The target is large ribosomal subunit protein uL22 from unclassified Candidatus Omnitrophota: MFSCAKGRYLRSSPYKIRKVIDLIRGERVDKALAVLEHTNRRAVYYIKKVLNSAVSNARQKEKEIKLEDLYISRIFATDGPRLKRYRARAMGRVAEILRRTTHLYVELERKG

The starting antibody Fv, numbered sequentially along its heavy (H:) and light (L:) chains, is: VH: QVQLVQSGAEVKKPGSSVKVSCKASGGSSKFIFISWVRQAPGQGLEWMGGINLILGTPNYAQKFQGRVTITADESSAYMELSSLRSEDTAVYYCATTDIQFLIQPFLYWGQGTLVTVSS VL: DIQMTQSPSTLSASVGDRVTITCRASQNVYDELAWYQQKPGKAPNLLIYKASTLHTGVPSRFSGSGSGTEFTLTISSLQPDDLATYYCQQGFDAFTFGQGTKVEVK

Structure prediction before any mutation:
Amino acid sequence: MFSCAKGRYLRSSPYKIRKVIDLIRGERVDKALAVLEHTNRRAVYYIKKVLNSAVSNARQKEKEIKLEDLYISRIFATDGPRLKRYRARAMGRVAEILRRTTHLYVELERKG
Amino acid sequence: QVQLVQSGAEVKKPGSSVKVSCKASGGSSKFIFISWVRQAPGQGLEWMGGINLILGTPNYAQKFQGRVTITADESSAYMELSSLRSEDTAVYYCATTDIQFLIQPFLYWGQGTLVTVSS
Amino acid sequence: DIQMTQSPSTLSASVGDRVTITCRASQNVYDELAWYQQKPGKAPNLLIYKASTLHTGVPSRFSGSGSGTEFTLTISSLQPDDLATYYCQQGFDAFTFGQGTKVEVK
């Protein structure tokens, strides 16, 4: 493991996040970023944020490391807590809306 | 030093098509995407679409869907706009970023290509 | 499409003034916002990306703030070189520019 990063309580569902990270698992970071430009925008925002944190951590070890020299060696999402939301309904009732959250882990390895 | 050099100005008749080229040179970073942005005289900037150079797939703004075609090879991108109208008179820019800067949308811009559509 | 609305459309100010330009998005764009400066006859130049990060070489009198749907570009002390048109641009879902803000000398 060369670097890693975690994102917790991400406001996108684990299902949406997993669909996207399956496309980039094992890829070079530069190619992964290109793939992310073509998929779900909310999930992409959070995945890019965590991926960029992992790249920043790698650059603390090796300041000028290029994205093509890093690959995603491990990436997975776990379920976070559900966030309850309430909306007013007719006749004084409220509706409960459950918003899923996600914890994301990204691990980078250096090529060569 | 990344440079984007575009093809020269063009004068076109309504109903015809125009194809503008954008050649990238210099720099050590690979481009991930090239976008096309136009600006009519005295007006603001308008994104038309772009192409992902890793995947080879274009993406078009809804306004231009069906009229614009964006393609690329290793060092150049091309934008073709069909069924030209007088309101398509504009300066057309290509633009890109260096992926190493991560989230910069448009760092490098071409010099612009004036396309004039007149009878 | 995400609509980006700038205000004001035109701004007159004196050298040394603090200048503020506002940009509003029709939906959440998080921090995926850039600011550009354009002088007549020239391509736009990037000033700020990621809402608040100053691009290399841009004078420190420029700053950006905001997230979500509301963003601000600030010039702390206007200089003659800052007379230009400024555009915001979201990069969250495709790309959309604001209509521009022309900054003129009083």
């Amino acid at each position: 493991m060369f670097s890693c990063a975690k994102g917790r309580y991400l406001r996108s569902s684990p299902y949406k996040i997993r669909k996207v990270i399956d496309l980039i698992r094992g890829e070079r970071v530069d190619k992964a970023l290109a793939v992310l430009e073509h998929t779900n925008r909310r999930a992409v925002y959070y995945i890019k944020k965590v991926l960029n944190s992992a790249v920043s951590n790698a650059r603390q070890k090796e300041k000028e490391i290029k994205l093509e020299d890093l690959y995603i060696s491990r990436i997975f999402a776990t379920d976070g807590p559900r966030l309850k939301r309430y909306r007013a309904r007719a006749m004084g009732r409220v509706a409960e809306i459950l918003r899923r959250t996600t914890h994301l882990y990204v691990e980078l390895e250096r090529k060569g | 030093q990344v440079q984007l050099v575009q093809s020269g100005a063009e004068v076109k008749k309504p109903g015809s098509s125009v194809k503008v080229s954008c050649k990238a040179s210099g720099g050590s970073s690979k481009f991930i995407f090239i976008s096309w942005v136009r600006q009519a005289p005295g007006q603001g900037l308008e994104w038309m679409g772009g192409i992902n150079l890793i995947l080879g797939t274009p993406n078009y703004a809804q306004k231009f869907q069906g009229r614009v075609t964006i393609t690329a090879d290793e060092s150049s991108a091309y934008m073709e706009l069909s069924s030209l109208r007088s309101e398509d008179t504009a300066v057309y820019y290509c633009a890109t970023t260096d992926i190493q800067f991560l989230i910069q949308p448009f760092l490098y811009w071409g010099q612009g290509t004036l396309v004039t559509v007149s009878s | 499409d995400i609509q980006m609305t700038q205000s004001p459309s035109t701004l007159s100010a004196s050298v040394g003034d603090r200048v503020t330009i506002t940009c509003r998005a029709s939906q959440n764009v998080y921090d995926e916002l850039a600011w550009y400066q354009q002088k007549p006859g020239k391509a736009p130049n990037l000033l700020i990306y990621k809402a608040s990060t100053l691009h290399t070489g841009v004078p420190s009198r420029f700053s950006g703030s905001g997230s979500g749907t509301e963003f601000t570009l600030t010039i702390s002390s206007l200089q003659p070189d800052d007379l230009a048109t400024y555009y915001c641009q979201q990069g969250f879902d495709a790309f959309t520019f604001g209509q521009g803000t022309k900054v003129e000398v009083k």

Every effect described here comes from scoring a modelled interface, so structures and outcomes alike are computed, not measured.

## Variant 1: three heavy-chain loops

What do H:Ser28→Thr, H:Thr57→Ser and H:Gln100→Pro do together?

Prediction: The variant scores far below the starting design, with no reliable binding pose. Unprefixed residues are the target's: H:Gln100 originally hydrogen-bonds to Arg59, Glu68 and the Leu67 backbone, and packs against Lys66 and Leu67. Proline lacks its polar side chain, a plausible cause, but H:Thr57's bond to His38 is also at stake. H:Ser28 has no steady contact.

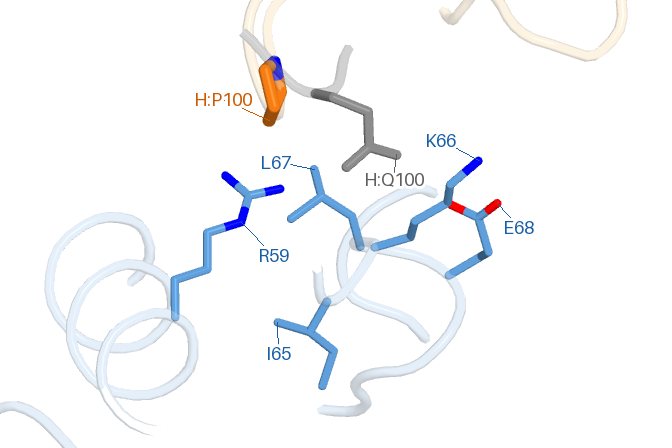
H:Gln100→Pro laid onto the earlier pose near Arg59, Leu67 and Glu68, with the old side chain gray, the new one orange and target residues blue. In every panel, a dashed line is a polar contact in that particular model; the discussion ignores those that don't recur across predictions.

## Variant 2: an acid in CDR-H3

How does H:Gln100→Asp fare alone?

Prediction: It is a poorer predicted binder than the start. Aspartate only grazes Arg59 and Leu67, and L:Tyr30 also loses its bond to Arg42. The shorter side chain probably cannot reach glutamine's partners, and its charge may sit badly near Glu68.

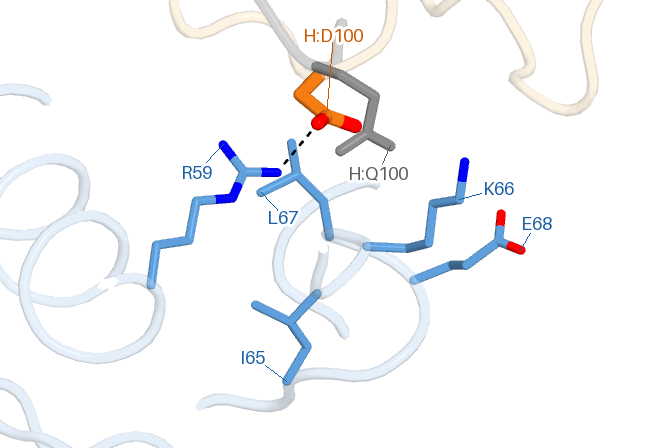
H:Gln100→Asp beside Arg59, Lys66, Leu67 and Glu68.

## Variant 3: a hydroxyl in CDR-L1

What follows from L:Tyr30→Phe?

Prediction: The score is about level, and the starting design stays. The ring still rests on Tyr45, while the hydrogen bond to Arg42 goes, as does H:Thr57's to His38. Neither bond appears essential.

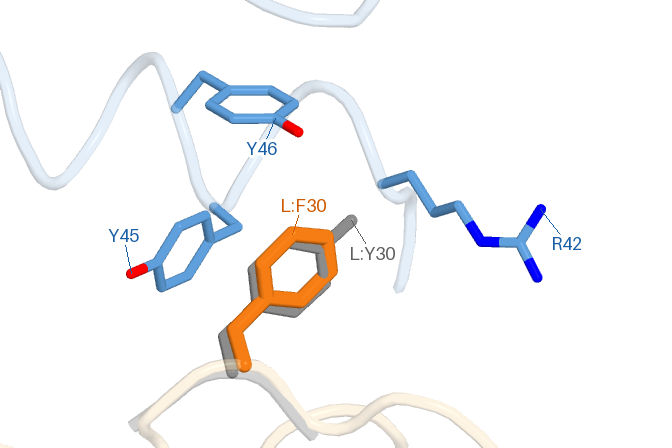
L:Tyr30→Phe near Arg42, Tyr45 and Tyr46.

## Variant 4: mutations in both chains

What about H:Ser28→Asp, H:Gln100→Gly, L:Lys50→Ile and L:Gly91→Asn?

Prediction: This variant is far inferior by the score, and no dependable pose emerges. Of the original residues, only H:Gln100 makes substantial contacts; L:Lys50 just brushes Tyr45 and L:Gly91 brushes Arg41. Losing the glutamine is the likeliest explanation, though it is not isolated here.

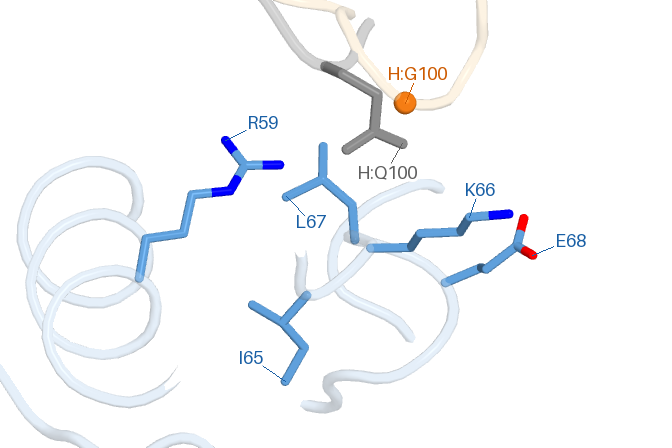
H:Gln100→Gly beside Arg59, Leu67 and Glu68.

## Variant 5: three hydrophobic side chains

How do H:Ile99→Val, L:Tyr30→Phe and L:His55→Leu combine?

Prediction: They score above the start, giving a new best design so far. H:Val99 keeps isoleucine's contact with Leu67 but not Leu33. L:Phe30 gives up the Arg42 bond and packs against Tyr46 as well as Tyr45. L:55 has no steady contact either way. Since L:Tyr30→Phe alone was neutral, the gain presumably involves the other mutations, but the contacts do not show how.

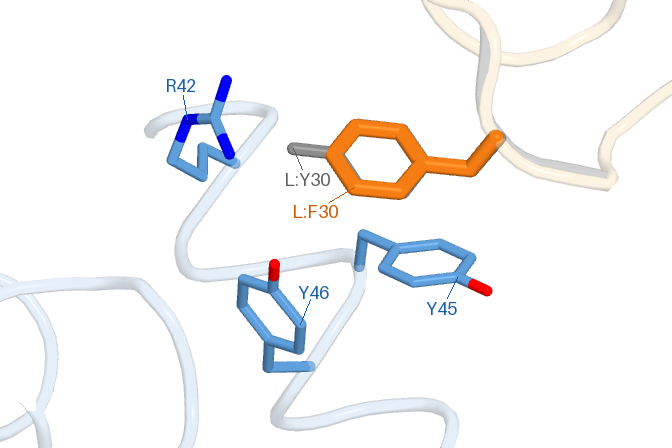
L:Tyr30→Phe with Arg42, Tyr45 and Tyr46.

## Variant 6: methionine in CDR-L1

What does L:Phe30→Met do?

Prediction: It scores about the same as the best design so far and is not adopted. Methionine holds on to Tyr45 and exchanges Tyr46 for Arg42, suggesting that a long, nonpolar side chain can stand in for the ring.

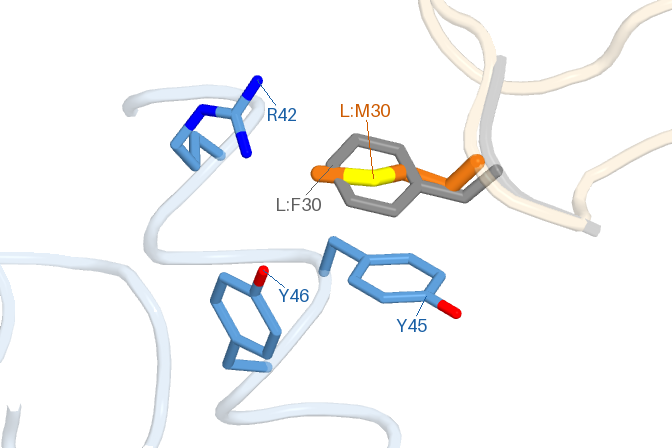
L:Phe30→Met beside Arg42, Tyr45 and Tyr46.

## Variant 7: proline in CDR-L3

What is the effect of L:Phe95→Pro?

Prediction: The variant is a better predicted binder and is carried forward. Neither residue steadily touches the target, so contacts do not explain the gain. Proline restricts the backbone and might steady the loop that presents L:Phe92 and L:Asp93.

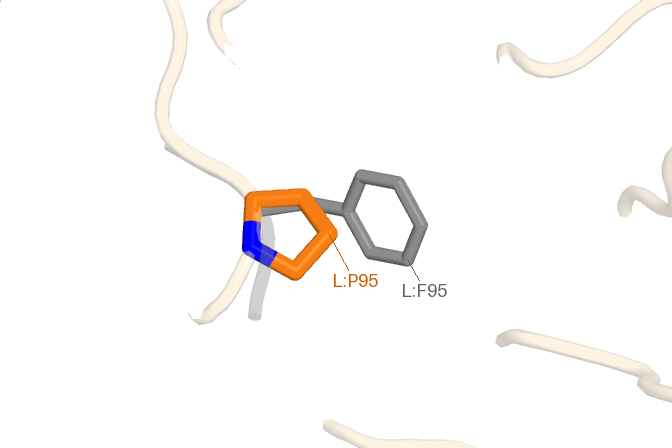
L:Phe95→Pro, with no target residue close enough to draw.

## Variant 8: proline in CDR-H3

And H:Gln104→Pro?

Prediction: It scores far below the best design so far, without a trustworthy pose. H:Gln104 hydrogen-bonds to Lys48 in that design. Proline cannot reproduce this bond, and its rigid backbone may also distort the loop.

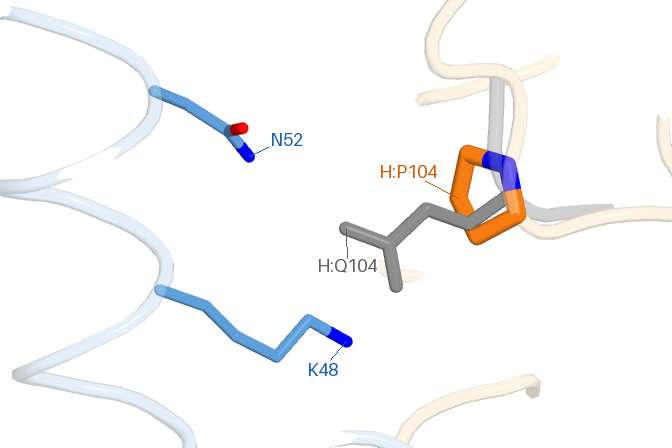
H:Gln104→Pro near the target's Lys48 and Asn52.

## Variant 9: threonine in CDR-L1

How does L:Phe30→Thr compare?

Prediction: It is expected to be a much weaker binder, and the model finds no convincing pose. In the best design so far, L:Phe30 lies against Arg42 and Tyr45. Threonine is probably too short and polar to cover the surface that tyrosine, phenylalanine and methionine reach.

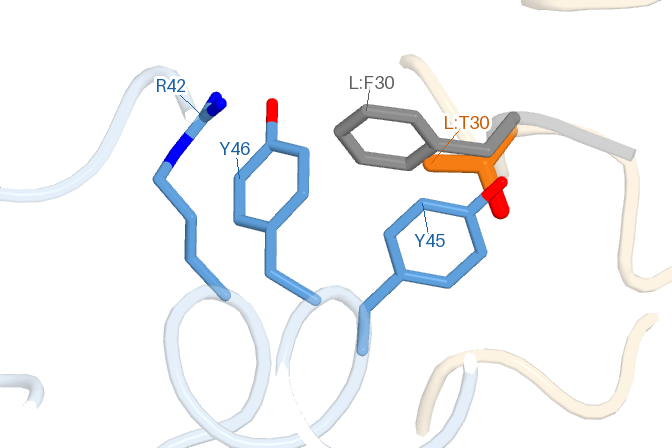
L:Phe30→Thr laid onto the earlier pose by Arg42, Tyr45 and Tyr46.

## Variant 10: across the heavy chain

What happens with H:Phe33→Met, H:Asn52→Leu and H:Leu102→Lys?

Prediction: The variant is far inferior by the score, and its placement is uncertain. Beforehand, H:Phe33 packs against Glu37, H:Asn52 bonds to the Ala34 backbone, and H:Leu102 sits on the target's Asn52 and Val55. Removing a hydrogen-bonding amide and putting a charge beside Val55 could both hurt, but their effects cannot be separated.

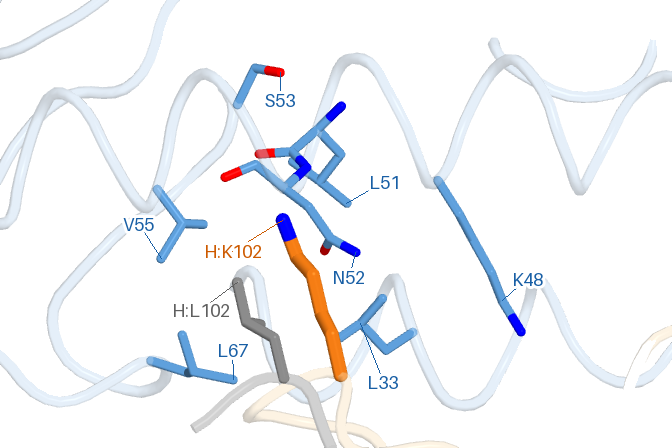
H:Leu102→Lys laid onto the earlier pose near the target's Leu33, Lys48, Asn52 and Val55.

## Variant 11: a hydroxyl in CDR-H3

Does H:Phe101→Tyr change anything?

Prediction: The score hardly moves, and the mutation is left behind. Phenylalanine skims Arg59, and tyrosine skims both Arg59 and Glu64, while H:Val99 loses touch with Leu67. H:101 seems peripheral.

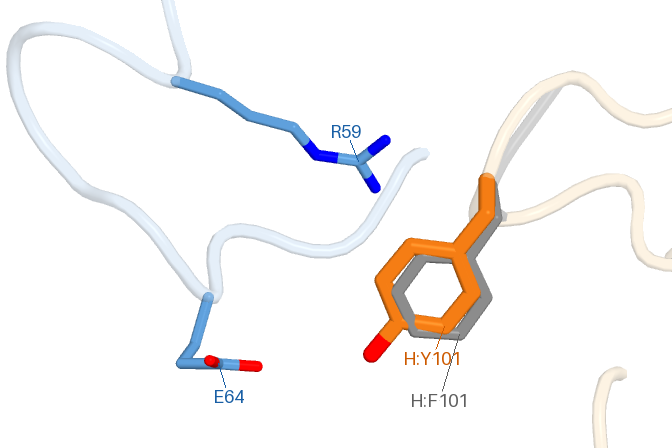
H:Phe101→Tyr near Arg59 and Glu64.

## Variant 12: CDR-H2 and both third loops

What comes of H:Leu55→Val, H:Thr57→Val, H:Leu102→Pro and L:Asp93→Ile?

Prediction: This is a far poorer predicted binder, with no reliable pose. The mutations shorten H:Leu55, which packs against Val35 and His38, and replace H:Leu102 on the target's Asn52 and Val55. They also remove the acid that pairs L:Asp93 with Arg41. H:Thr57 only grazes His38. Any of these changes could contribute.

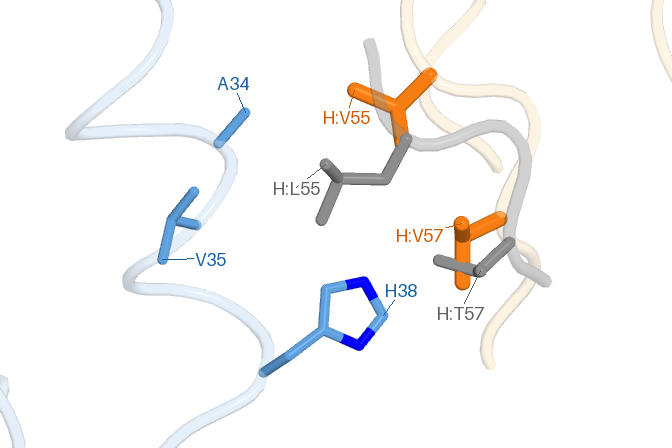
H:Leu55→Val and H:Thr57→Val laid onto the earlier pose by Ala34, Val35 and His38.

## Variant 13: four loop positions

How do H:Lys30→Ser, H:Phe31→Ile, H:Phe101→Leu and L:Gly91→Arg fare?

Prediction: The variant scores above the best design so far and replaces it. Where glycine had no steady contact, L:Arg91 forms a salt bridge with Glu37. H:30 and H:31 make no steady contact before or after, and H:101 loses its faint touch on Arg59. Elsewhere, H:Ile32 gains Leu33, and H:Val99 shifts from Leu67 to Leu33. The new charge pair is an appealing explanation, but it is never tested alone.

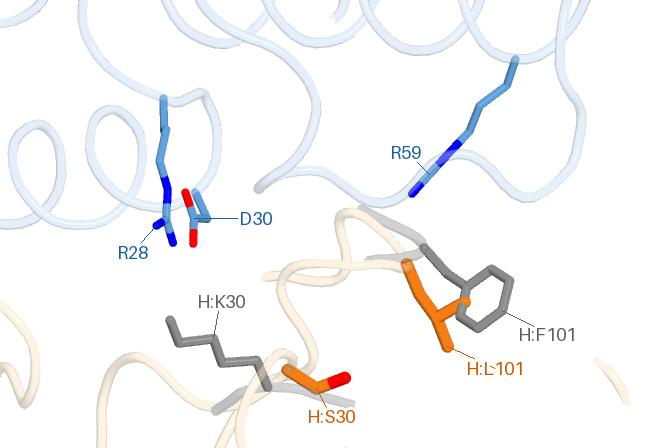
H:Lys30→Ser and H:Phe101→Leu with the target's Arg28, Asp30 and Arg59.

## Variant 14: CDR-H2, CDR-H3 and CDR-L1

What about H:Asn52→Pro, H:Asn59→Asp, H:Leu102→Tyr and L:Phe30→Val?

Prediction: It scores far lower, and no credible pose is found. H:Asn59 has no steady contact, but H:Asn52 bonds to Ala34 and His38, H:Leu102 packs against the target's Asn52 and Val55, and L:Phe30 covers Tyr45 and Tyr46. Proline lacks the bonding side chain, tyrosine may be too bulky and valine too short, so several causes are possible.

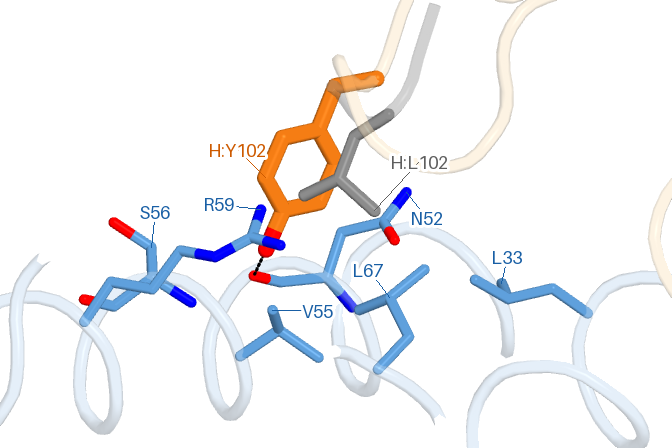
H:Leu102→Tyr near the target's Leu33, Asn52, Val55 and Arg59.

## Variant 15: two mutations per chain

What do H:Asn52→Gly, H:Gln104→Leu, L:Lys50→Arg and L:Phe92→Ala do?

Prediction: A much weaker binder is expected. H:Gly52 bonds to His38 through its backbone but loses Ala34. L:Ala92 merely grazes Arg42, where phenylalanine packed against Arg41, Arg42 and Tyr45. H:Leu104 keeps the packing on Lys48, and L:50 loses a faint contact with Tyr45. New contacts appear elsewhere, including H:Asn59 with Asn40, but apparently do not compensate. The two truncations are the likeliest causes.

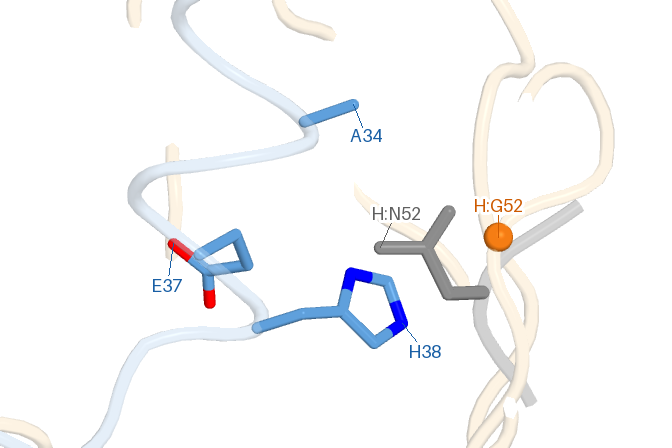
H:Asn52→Gly beside Ala34, Glu37 and His38.

## Variant 16: serine in CDR-L1

Where does L:Phe30→Ser land?

Prediction: It lands far below the best design so far. Serine touches and hydrogen-bonds to Tyr45 but misses Tyr46. H:Asn52 also loses its bond to His38 and L:Phe92 its packing on Arg41, though H:Val99 regains Leu67. As with threonine, a small polar group seems a poor substitute for broad packing.

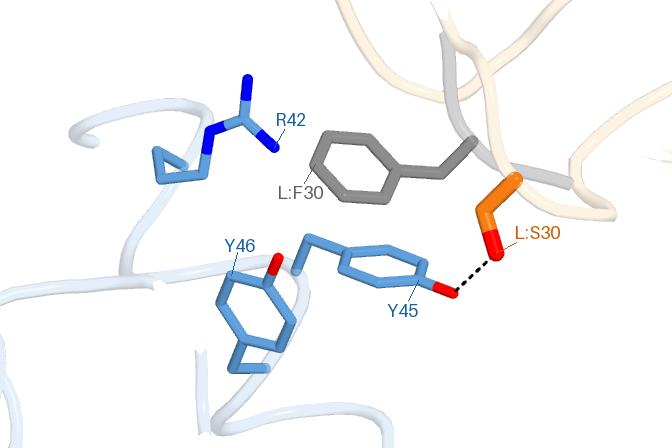
L:Phe30→Ser near Arg42, Tyr45 and Tyr46.

## Variant 17: leucine in CDR-L3

What results from L:Asp93→Leu?

Prediction: The variant is inferior by the score. Aspartate packs against Arg41 and forms a salt bridge with it, whereas leucine rests on Asn40. The same three contacts shift elsewhere as in variant 16. Losing the complementary charge probably explains the drop.

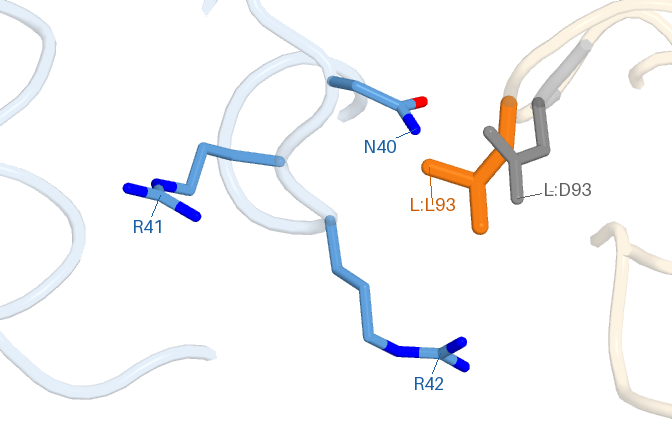
L:Asp93→Leu beside Asn40, Arg41 and Arg42.

## The overall best design

Variant 13, which also carries the mutations of variants 5 and 7, scores far above the start and has a confidently predicted interface: VH: QVQLVQSGAEVKKPGSSVKVSCKASGGSSSIIFISWVRQAPGQGLEWMGGINLILGTPNYAQKFQGRVTITADESSAYMELSSLRSEDTAVYYCATTDVQLLIQPFLYWGQGTLVTVSS VL: DIQMTQSPSTLSASVGDRVTITCRASQNVFDELAWYQQKPGKAPNLLIYKASTLLTGVPSRFSGSGSGTEFTLTISSLQPDDLATYYCQQRFDAPTFGQGTKVEVK

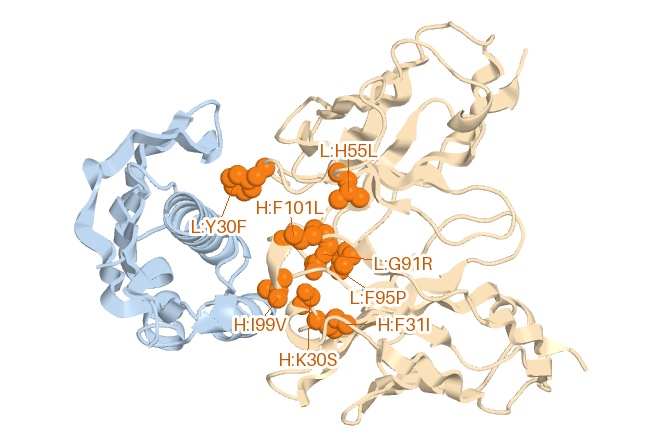
The final complex, with the target pale blue, the binder pale orange and side chains that differ from the start as orange spheres.

## What the target wants

The predictions favor a binder that covers the target's largely helical face with nonpolar side chains and well-placed polar partners. Single mutations give the clearest evidence: glutamine at H:100 for Arg59, Leu67 and Glu68, a large hydrophobic residue at L:30 against Tyr45, and an acid at L:93 facing Arg41. Proline at L:95 helps without steadily touching the target.

Combined mutations and modelled contacts more tentatively support asparagine at H:52 for Ala34 and His38, leucine at H:55 on Val35 and His38, and leucine at H:102 on the target's Asn52 and Val55. The same goes for an aromatic ring at L:92 over Arg41, Arg42 and Tyr45, and arginine at L:91 opposite Glu37.

The predictions disfavor small polar residues at L:30, aspartate at H:100, proline at H:104 and removing the charge at L:93. H:101 appears to leave more room for change.